# Reshaping an antibody Fv against an MGMT family protein

The target is an MGMT family protein from Candidatus Acidifodinimicrobium mancum.

Target sequence (residues named without a prefix): MDEKIRMKVLKALRRIPHGKVTTYKHLAEIVGTSPRAVGKILSTNDEPDYYPCYKVIRSDGRVGGYTINNRNNRETESEKIRRLRKDGINVKDGLVQSDFIVKMK

Starting Fv (heavy chain H: and light chain L:, each numbered sequentially): VH: QVQLVQSGAEVKKPGASVKVSCKASGYSFLFSRFNWVRQAPGQGLEWMGNIFPPISYANYNEKFKNRVTMTRDTSTSTVYMELSSLRSEDTAVYYCARRYQSTTDYWGQGTLVTVSS VL: DIVMTQSPDSLAVSLGERATINCKSSQSLFLSSAVGNILTWYQQKPGQPPKLLIYWNSKRASGVPDRFSGSGSGTDFTLTISSLQAEDVAVYYCQNSYQGRLTFGGGTKVEIK

Co-folded model of the target and the binder:
Amino acid sequence: MDEKIRMKVLKALRRIPHGKVTTYKHLAEIVGTSPRAVGKILSTNDEPDYYPCYKVIRSDGRVGGYTINNRNNRETESEKIRRLRKDGINVKDGLVQSDFIVKMK
Amino acid sequence: QVQLVQSGAEVKKPGASVKVSCKASGYSFLFSRFNWVRQAPGQGLEWMGNIFPPISYANYNEKFKNRVTMTRDTSTSTVYMELSSLRSEDTAVYYCARRYQSTTDYWGQGTLVTVSS
Amino acid sequence: DIVMTQSPDSLAVSLGERATINCKSSQSLFLSSAVGNILTWYQQKPGQPPKLLIYWNSKRASGVPDRFSGSGSGTDFTLTISSLQAEDVAVYYCQNSYQGRLTFGGGTKVEIK
């Protein structure tokens, strides 16, 4: 895994405002990589309280998967939703409304 | 690529303090948590605590909480473990190790600390 | 507060034979359905730091031969060396990670019979 790209992705997570989310596509654009590579990098994050990987969702507004300890299933997705709601983000039927989605500069 | 290089062996008297350093190479320093683990001669591994360098946040094993301090220097990519009020029972090899996905994947070479009168 | 108990303390096995090391936790390592329980195994040879062997209960670290496998659930975990080689002579440690804290088992010394 490219450490420079990983570092840029994790740093970008710190720029997501409280109560907002961004997308895999947007992170990929600002870092200069693919959405799939972003997803892989986020799956290795051991510090979600400092690097809020759970605040990255799909461009279509769906929450998407969430990896915890190499697990990605219904239960880890529920944990992602719990973390989003704790940050003040409304999640209904696995969807986040567009007014919560930001593009960082 | 990631390497953890620790300070050299030390000989201390009871009641003194020791400060062991661990220099991380590469980009992992600000994006990793570092564990400290010790091993007395002929004994098993004992977790002492860890530190998250970006905010200097440490978690300590209760056994050591009153005698151990973990710090970092971001300009040198170095983490430190200081153990005070040394006793003969503190004679051990002290390891720093990088946390990765709830485990420890890179270990320093170890630092022997000998406490004798 | 989790205690990790390994058995046996030492084990002598003939070359090519199966070695089995057990690790028990004092309470269930399955503490959250989303987080799951995690058990790690390390190999340590004399004069060397520990080396990561198995993580997430059963996943082999990079460069670890297929003869090493981890299994188990709940409170009972097993490291198996399917065909012991001379270079496998070492002390093996299990390790639990809970709320960012690490707890090691007491170790199992594996020798050639």

All structures and binding effects described here are computed; none are measured.

## 1. L:Ser33→Asn / L:Trp56→Tyr

The L:Ser33→Asn / L:Trp56→Tyr substitution is predicted to reduce affinity for the target sharply. In the starting design, L:Ser33 rests against Glu75 and L:Trp56 covers Asn69 and Asn70. The candidate has no reliable bound structure, so its contacts are unknown. Tyrosine may cover the asparagines less well than the broader tryptophan, but either replacement could be responsible. The starting design remains the parent, the best design so far.

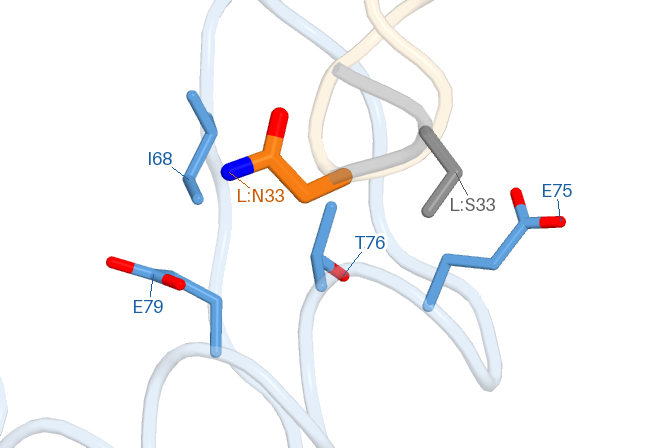
L:Ser33→Asn laid onto the parent's pose, with the old side chain gray, the new one orange, and target Ile68, Glu75, Thr76 and Glu79 blue. Here and below, any dashes link polar atoms that lie close in one sampled model; a bond that most other predictions lack is treated as absent in the text.

## 2. H:Leu30→Phe / H:Phe31→Ile

Introducing H:Leu30→Phe / H:Phe31→Ile into CDR-H1 increases predicted affinity. H:Phe30 keeps the backbone hydrogen bond to Tyr51 and adds packing against Met7. H:Ile31 still meets Met7, Leu10 and Tyr51, while exchanging Lys11 for Arg6. Moving the aromatic ring one position along may fit this largely hydrophobic patch better, though neither replacement can be credited alone. Both are carried forward.

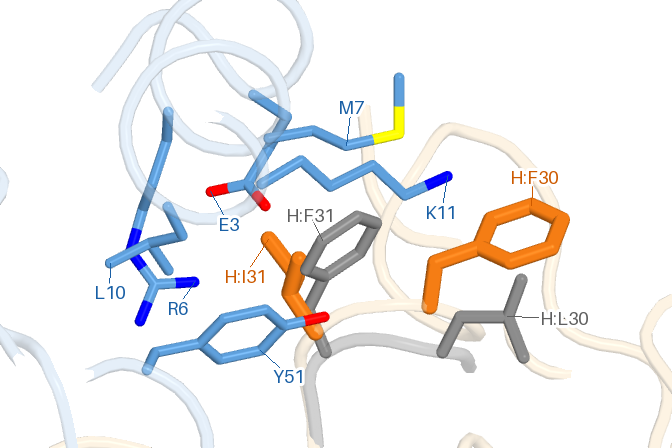
H:Leu30→Phe / H:Phe31→Ile beside target Arg6, Met7, Leu10, Lys11 and Tyr51.

## 3. H:Ser32→Asp / L:Ser33→Asp

In the H:Ser32→Asp / L:Ser33→Asp variant, the modelled interaction is greatly weakened. The parent's H:Ser32 has no stable partner, whereas L:Ser33 hydrogen-bonds to Glu75 and, through its backbone, to Arg71. The candidate cannot be placed with confidence. A carboxylate beside Glu75 would plausibly be repelled, although the heavy-chain replacement may also contribute. Both serines stay.

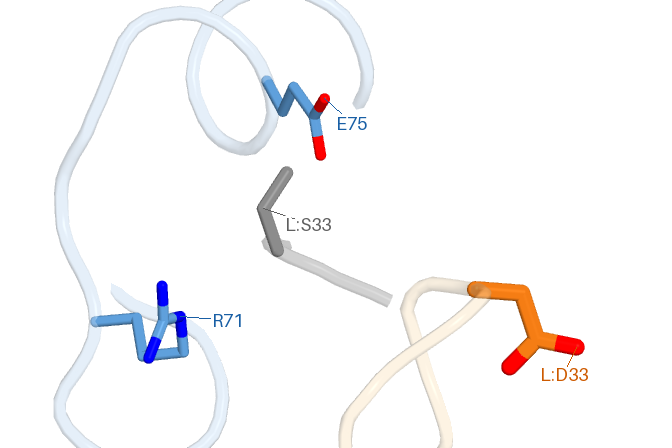
L:Ser33→Asp laid onto the parent's pose, near target Arg71 and Glu75.

## 4. H:Phe52→Tyr

After H:Phe52→Tyr, the binder is expected to bind much more loosely. This CDR-H2 phenylalanine lies against Glu47 and Tyr50, and with tyrosine no convincing complex emerges. The only addition is a hydroxyl, which suggests that the ring tip has little room, or that a polar group there sheds water without finding a partner. The parent is kept.

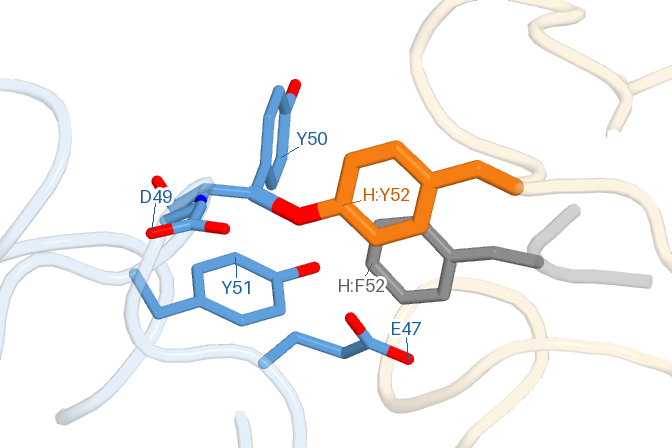
H:Phe52→Tyr among target Glu47, Asp49, Tyr50 and Tyr51.

## 5. L:Ala34→Ile

Computed affinity following L:Ala34→Ile increases relative to the parent. Alanine at this CDR-L1 position touches Glu75 and Thr76; isoleucine keeps both and also reaches Ile68. The larger side chain probably buries nonpolar surface that a methyl group leaves exposed, extending the contact without sacrificing what is already there. This candidate becomes the parent.

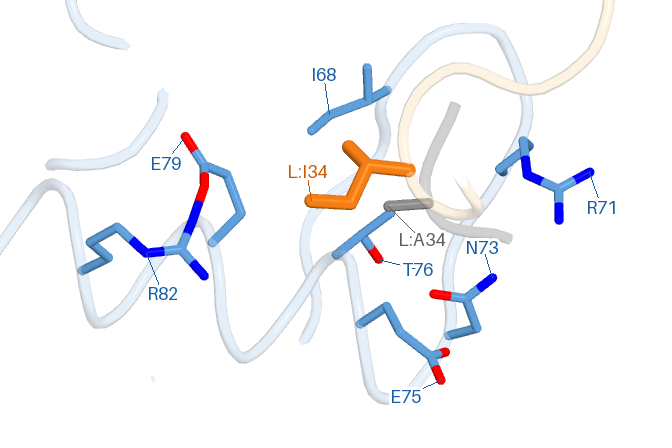
L:Ala34→Ile with target Ile68, Glu75, Thr76 and Glu79.

## 6. H:Ile31→Phe / H:Tyr100→Met

When H:Ile31→Phe / H:Tyr100→Met is applied, binding is predicted to weaken. H:Phe31 retains Arg6, Met7 and Leu10 but trades Tyr51 for Glu3. In CDR-H3, H:Tyr100 packs against Arg6 and Thr44, whereas methionine only grazes Asp46. Although contacts appear elsewhere, the H:Arg98 salt bridge to Glu3 and the H:Ser102 hydrogen bond to Asn69 disappear. Losing the tyrosine ring may matter, but its effect is not isolated. Neither replacement is kept.

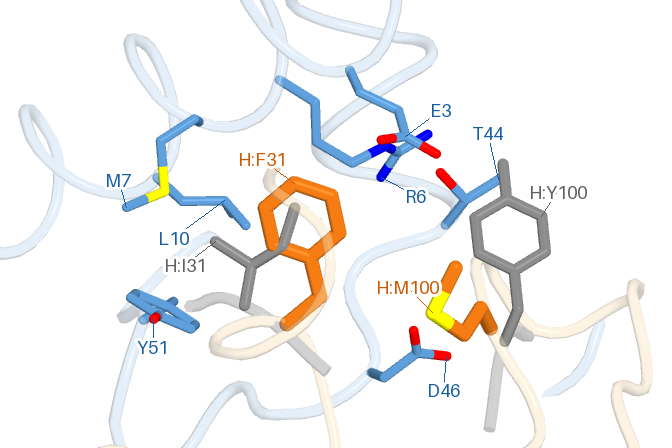
H:Ile31→Phe / H:Tyr100→Met near target Glu3, Arg6, Met7, Thr44 and Asp46.

## 7. H:Ile31→Met

The H:Ile31→Met substitution reduces predicted affinity. Methionine holds on to Met7, Leu10 and Tyr51 but loses Arg6. Nearby contacts rearrange too: H:Tyr100 gains a hydrogen bond to Glu3 and leaves Thr44, while H:Arg98 loses its salt bridge. In this parent, branched isoleucine may support the surrounding loops better than flexible methionine does. Isoleucine stays.

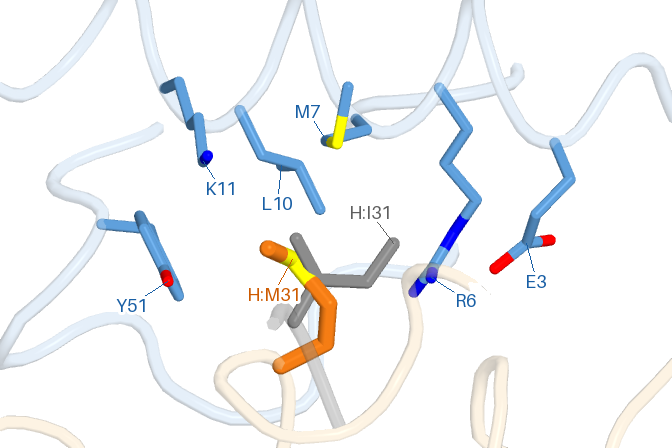
H:Ile31→Met beside target Arg6, Met7, Leu10 and Tyr51.

## 8. H:Ser32→Phe

Introducing H:Ser32→Phe increases the binder's modelled affinity. Serine makes no lasting contact here, while phenylalanine packs against Met1, a natural partner for an aromatic ring. The backbones of H:Tyr27 and H:Ser28 also gain hydrogen bonds to Glu3. H:Ile31 picks up Glu3 but lets go of Leu10 and Tyr51, and H:Tyr100 leaves Arg6. The gains apparently outweigh these losses, and the replacement is carried forward.

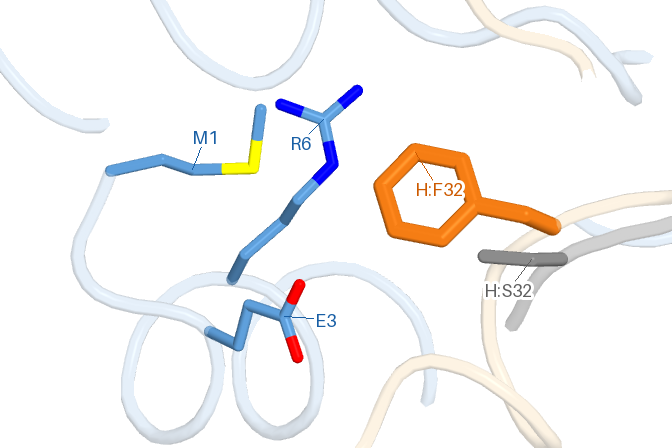
H:Ser32→Phe with target Met1, Glu3 and Arg6.

## 9. H:Phe52→Trp / L:Asn37→Phe

In the H:Phe52→Trp / L:Asn37→Phe variant, the predicted interaction is much weaker. The parent's H:Phe52 sits among Glu47, Tyr50 and Tyr51, and L:Asn37 has no consistent target contact. The candidate yields no trustworthy pose. Crowding at H:52 would agree with the tyrosine result, although the new light-chain ring could also be disruptive. The parent stands.

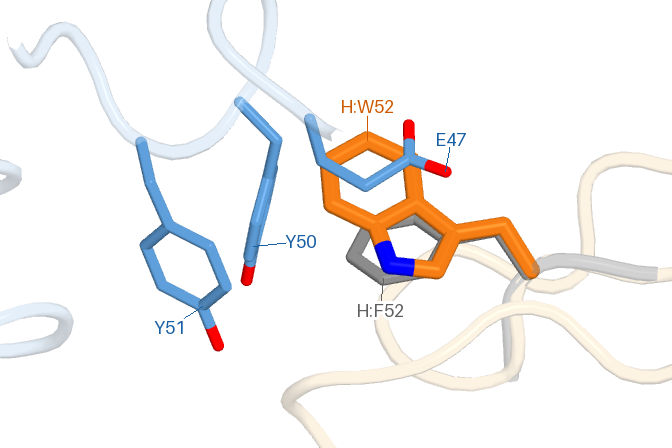
H:Phe52→Trp laid onto the parent's pose, among target Glu47, Tyr50 and Tyr51.

## 10. H:Ser28→Asp / H:Ser102→Lys

After H:Ser28→Asp / H:Ser102→Lys, the binder is predicted to bind far more loosely. H:Ser28 hydrogen-bonds to Glu3, and aspartate loses that contact, plausibly through charge repulsion. At H:102, lysine exchanges serine's bond to Asn69 for packing against Thr44 and hydrogen bonds to Asn45, Asp46 and Asn70. The pose shifts, however, and H:Tyr27 comes away from Glu3 and Lys4. A well-connected new residue need not mean a better interface. Both replacements are dropped.

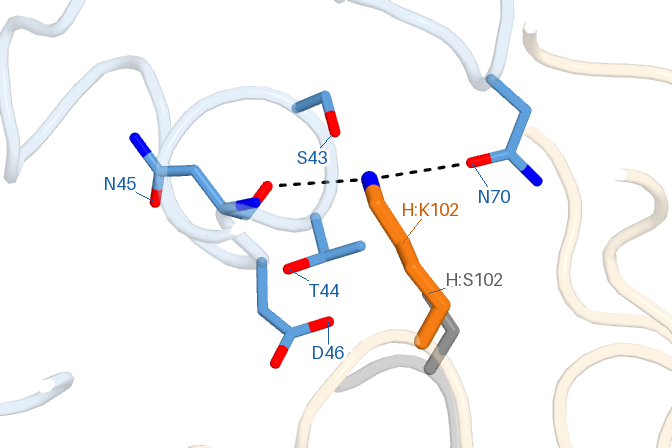
H:Ser102→Lys near target Thr44, Asn45, Asp46 and Asn70, with the parent laid onto the new pose.

## 11. H:Ile31→Met / L:Ile38→Thr

Relative to the parent, computed affinity following H:Ile31→Met / L:Ile38→Thr increases. Methionine keeps Glu3, Arg6 and Met7 and recovers Leu10, while L:Thr38 gives up isoleucine's contact with Asn69. Elsewhere, H:Phe32 reaches Arg6, L:Ser32 bonds to Glu75 and the L:Ser33 backbone bonds to Asn69, though H:Ser28 and H:Gln101 lose hydrogen bonds.

The same methionine is unfavorable in candidate 7, which lacks H:Phe32. That neighbor may change what fits at H:31, or the threonine may supply the benefit; this pair cannot distinguish the two. Both replacements enter the parent.

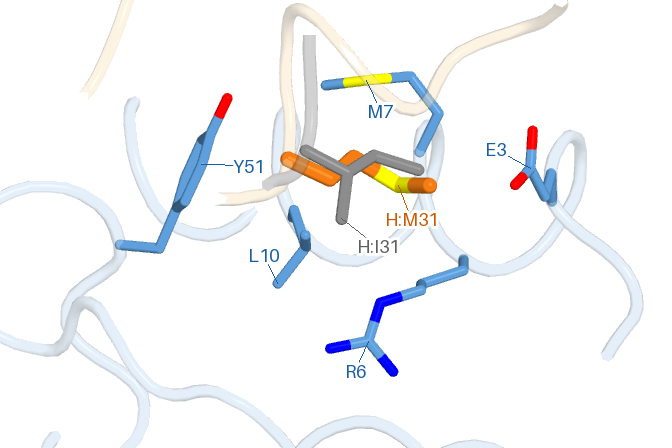
H:Ile31→Met with target Glu3, Arg6, Met7, Leu10 and Tyr51.

## 12. H:Arg33→Lys / H:Arg99→Glu

When H:Arg33→Lys / H:Arg99→Glu is applied, binding is expected to weaken. Both arginines form salt bridges with Glu47. Lysine preserves its bridge, but glutamate loses the other and merely brushes Asp46; some CDR-L1 contacts also go. Charge reversal beside an acidic loop is the likelier cause, though it is not tested alone. The arginines stay.

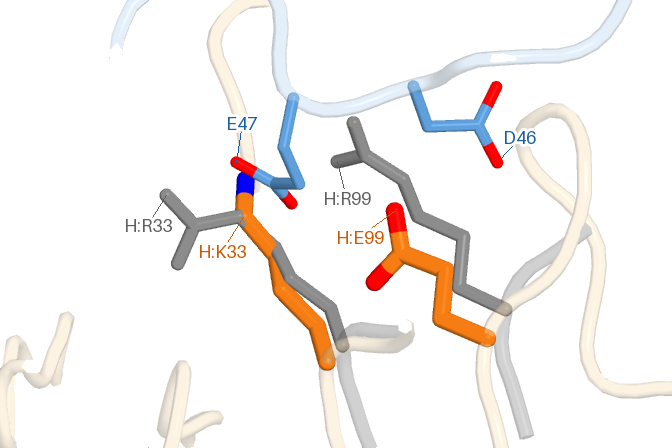
H:Arg33→Lys / H:Arg99→Glu beside target Asp46 and Glu47.

## 13. L:Asn37→Thr

The L:Asn37→Thr substitution is roughly neutral for predicted affinity. Both side chains make only glancing contact with Arg71, so exchanging one small polar residue for another probably alters little that the target encounters. The parent keeps asparagine.

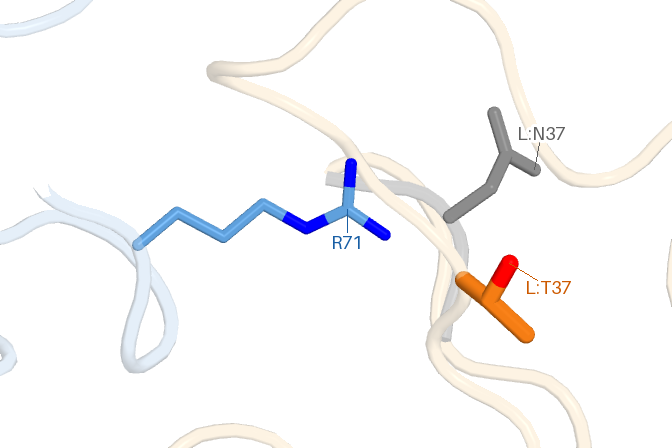
L:Asn37→Thr near target Arg71, with the parent laid onto the new pose.

## 14. H:Phe32→Gln / H:Arg33→His

Introducing H:Phe32→Gln / H:Arg33→His greatly decreases modelled affinity. In the parent, H:Phe32 lies against Met1 and Arg6, and H:Arg33 pairs with Glu47. No dependable complex is found for the candidate. Glutamine lacks the aromatic face, and histidine is shorter than arginine and mostly uncharged, so either could undermine an anchor. Neither is retained.

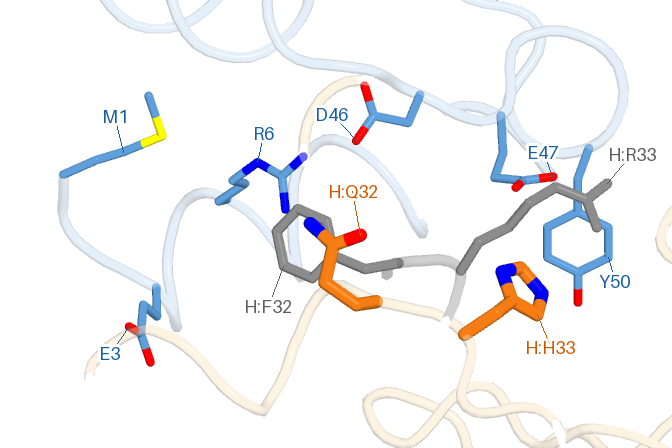
H:Phe32→Gln / H:Arg33→His with target Met1, Arg6, Asp46 and Glu47.

## 15. H:Arg98→Phe

In the H:Arg98→Phe variant, the computed interaction is severely weakened. This CDR-H3 arginine forms a salt bridge with Glu3, which phenylalanine cannot reproduce, and the candidate's placement is uncertain. The charge pair probably matters, although a rigid ring at the base of the loop could also distort it. The parent is unchanged.

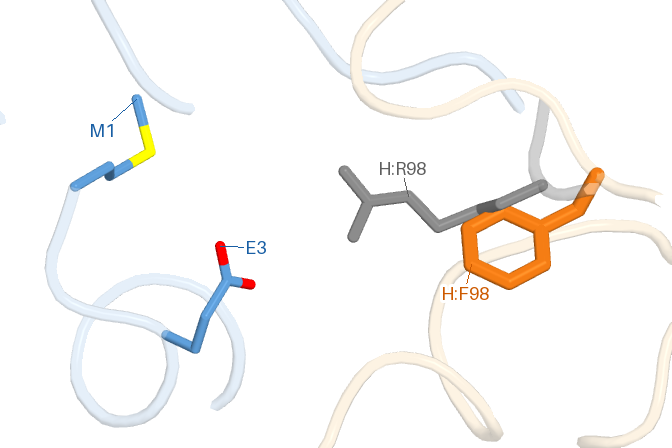
H:Arg98→Phe near target Met1 and Glu3.

## 16. H:Tyr27→Ser

After H:Tyr27→Ser, the binder is expected to bind more loosely. Tyrosine spans Glu3, Lys4 and Met7 on the target helix and bonds to Glu3 through its backbone. Serine keeps only Met7, and light-chain contacts also rearrange. It seems too small to cover this stretch of helix, so tyrosine stays.

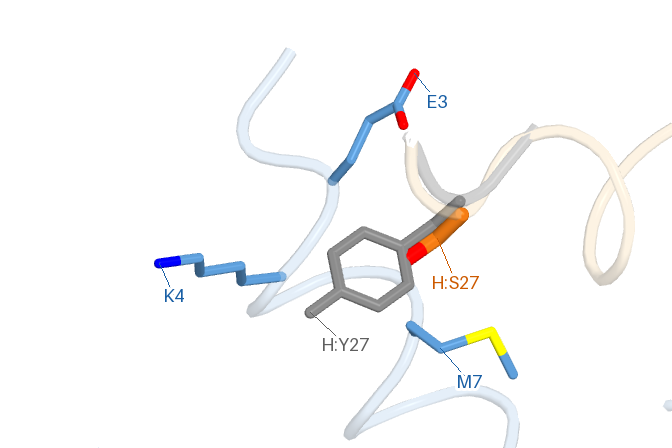
H:Tyr27→Ser beside target Glu3, Lys4 and Met7.

## 17. L:Ser32→Lys

Predicted affinity following L:Ser32→Lys is maintained at about the parent's level. Serine hydrogen-bonds to Glu75. Despite its positive charge, lysine forms no salt bridge there and instead bonds to Arg71 through its backbone, while L:Ser33 loses its backbone bond to Glu75. These changes may roughly cancel. The replacement is not carried forward.

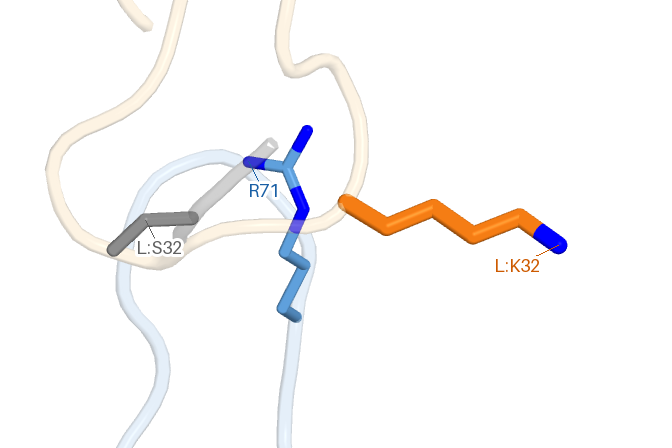
L:Ser32→Lys near target Arg71, with the parent laid onto the new pose.

## 18. H:Ile55→Val

When H:Ile55→Val is applied, binding is predicted to persist essentially unchanged. Both residues pack against Tyr50 from CDR-H2, which suggests that isoleucine's extra carbon contributes little. The parent is retained.

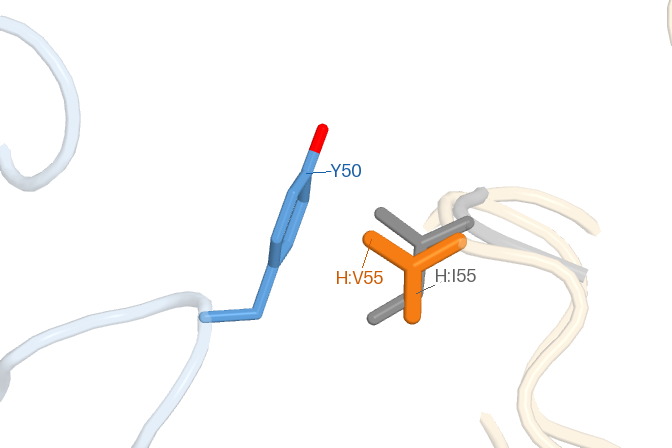
H:Ile55→Val beside target Tyr50.

## The final design and what this target wants

Candidate 11 is the best design overall, with a confidently modelled interface and far better predicted binding than the start. It carries H:Leu30→Phe / H:Phe31→Met / H:Ser32→Phe / L:Ala34→Ile / L:Ile38→Thr.

Final Fv: VH: QVQLVQSGAEVKKPGASVKVSCKASGYSFFMFRFNWVRQAPGQGLEWMGNIFPPISYANYNEKFKNRVTMTRDTSTSTVYMELSSLRSEDTAVYYCARRYQSTTDYWGQGTLVTVSS VL: DIVMTQSPDSLAVSLGERATINCKSSQSLFLSSIVGNTLTWYQQKPGQPPKLLIYWNSKRASGVPDRFSGSGSGTDFTLTISSLQAEDVAVYYCQNSYQGRLTFGGGTKVEIK

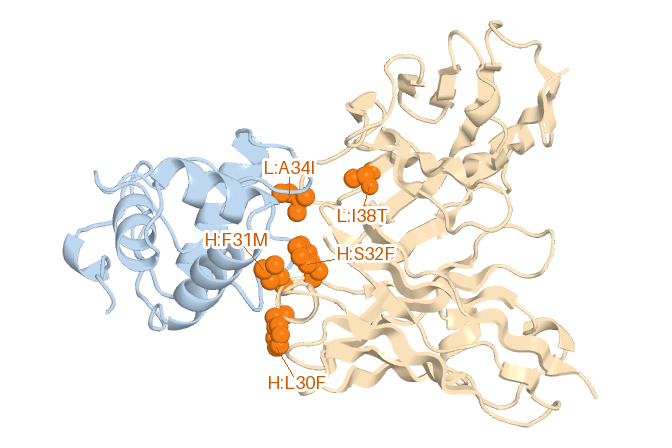
The final complex, with the target pale blue, the binder pale orange and side chains that differ from the start as orange spheres.

The predictions favor large aromatic and nonpolar side chains in CDR-H1, where H:Tyr27, H:Phe30, H:Met31 and H:Phe32 cover Met1 and the following helix. The best choice at H:31 may depend on its neighbors. They also favor positive charges opposite the target's glutamates: H:Arg98 for Glu3, and H:Arg33 and H:Arg99 for Glu47. Around Tyr50, phenylalanine is preferred at H:52, while either isoleucine or valine serves at H:55.

On the light chain, the predictions favor isoleucine over alanine at L:34, which finally rests against Glu75, Thr76 and Glu79. The best design also keeps a small hydrogen-bonding serine at L:33 and a broad tryptophan at L:56 over Asn69 and Asn70. L:32 and L:37 tolerate some variation.

The predictions argue against enlarging H:Phe52, shrinking H:Tyr27 or removing the salt-bridging charges. They also disfavor acidic residues near Glu3, Glu47 and Glu75, although that evidence comes only from paired replacements.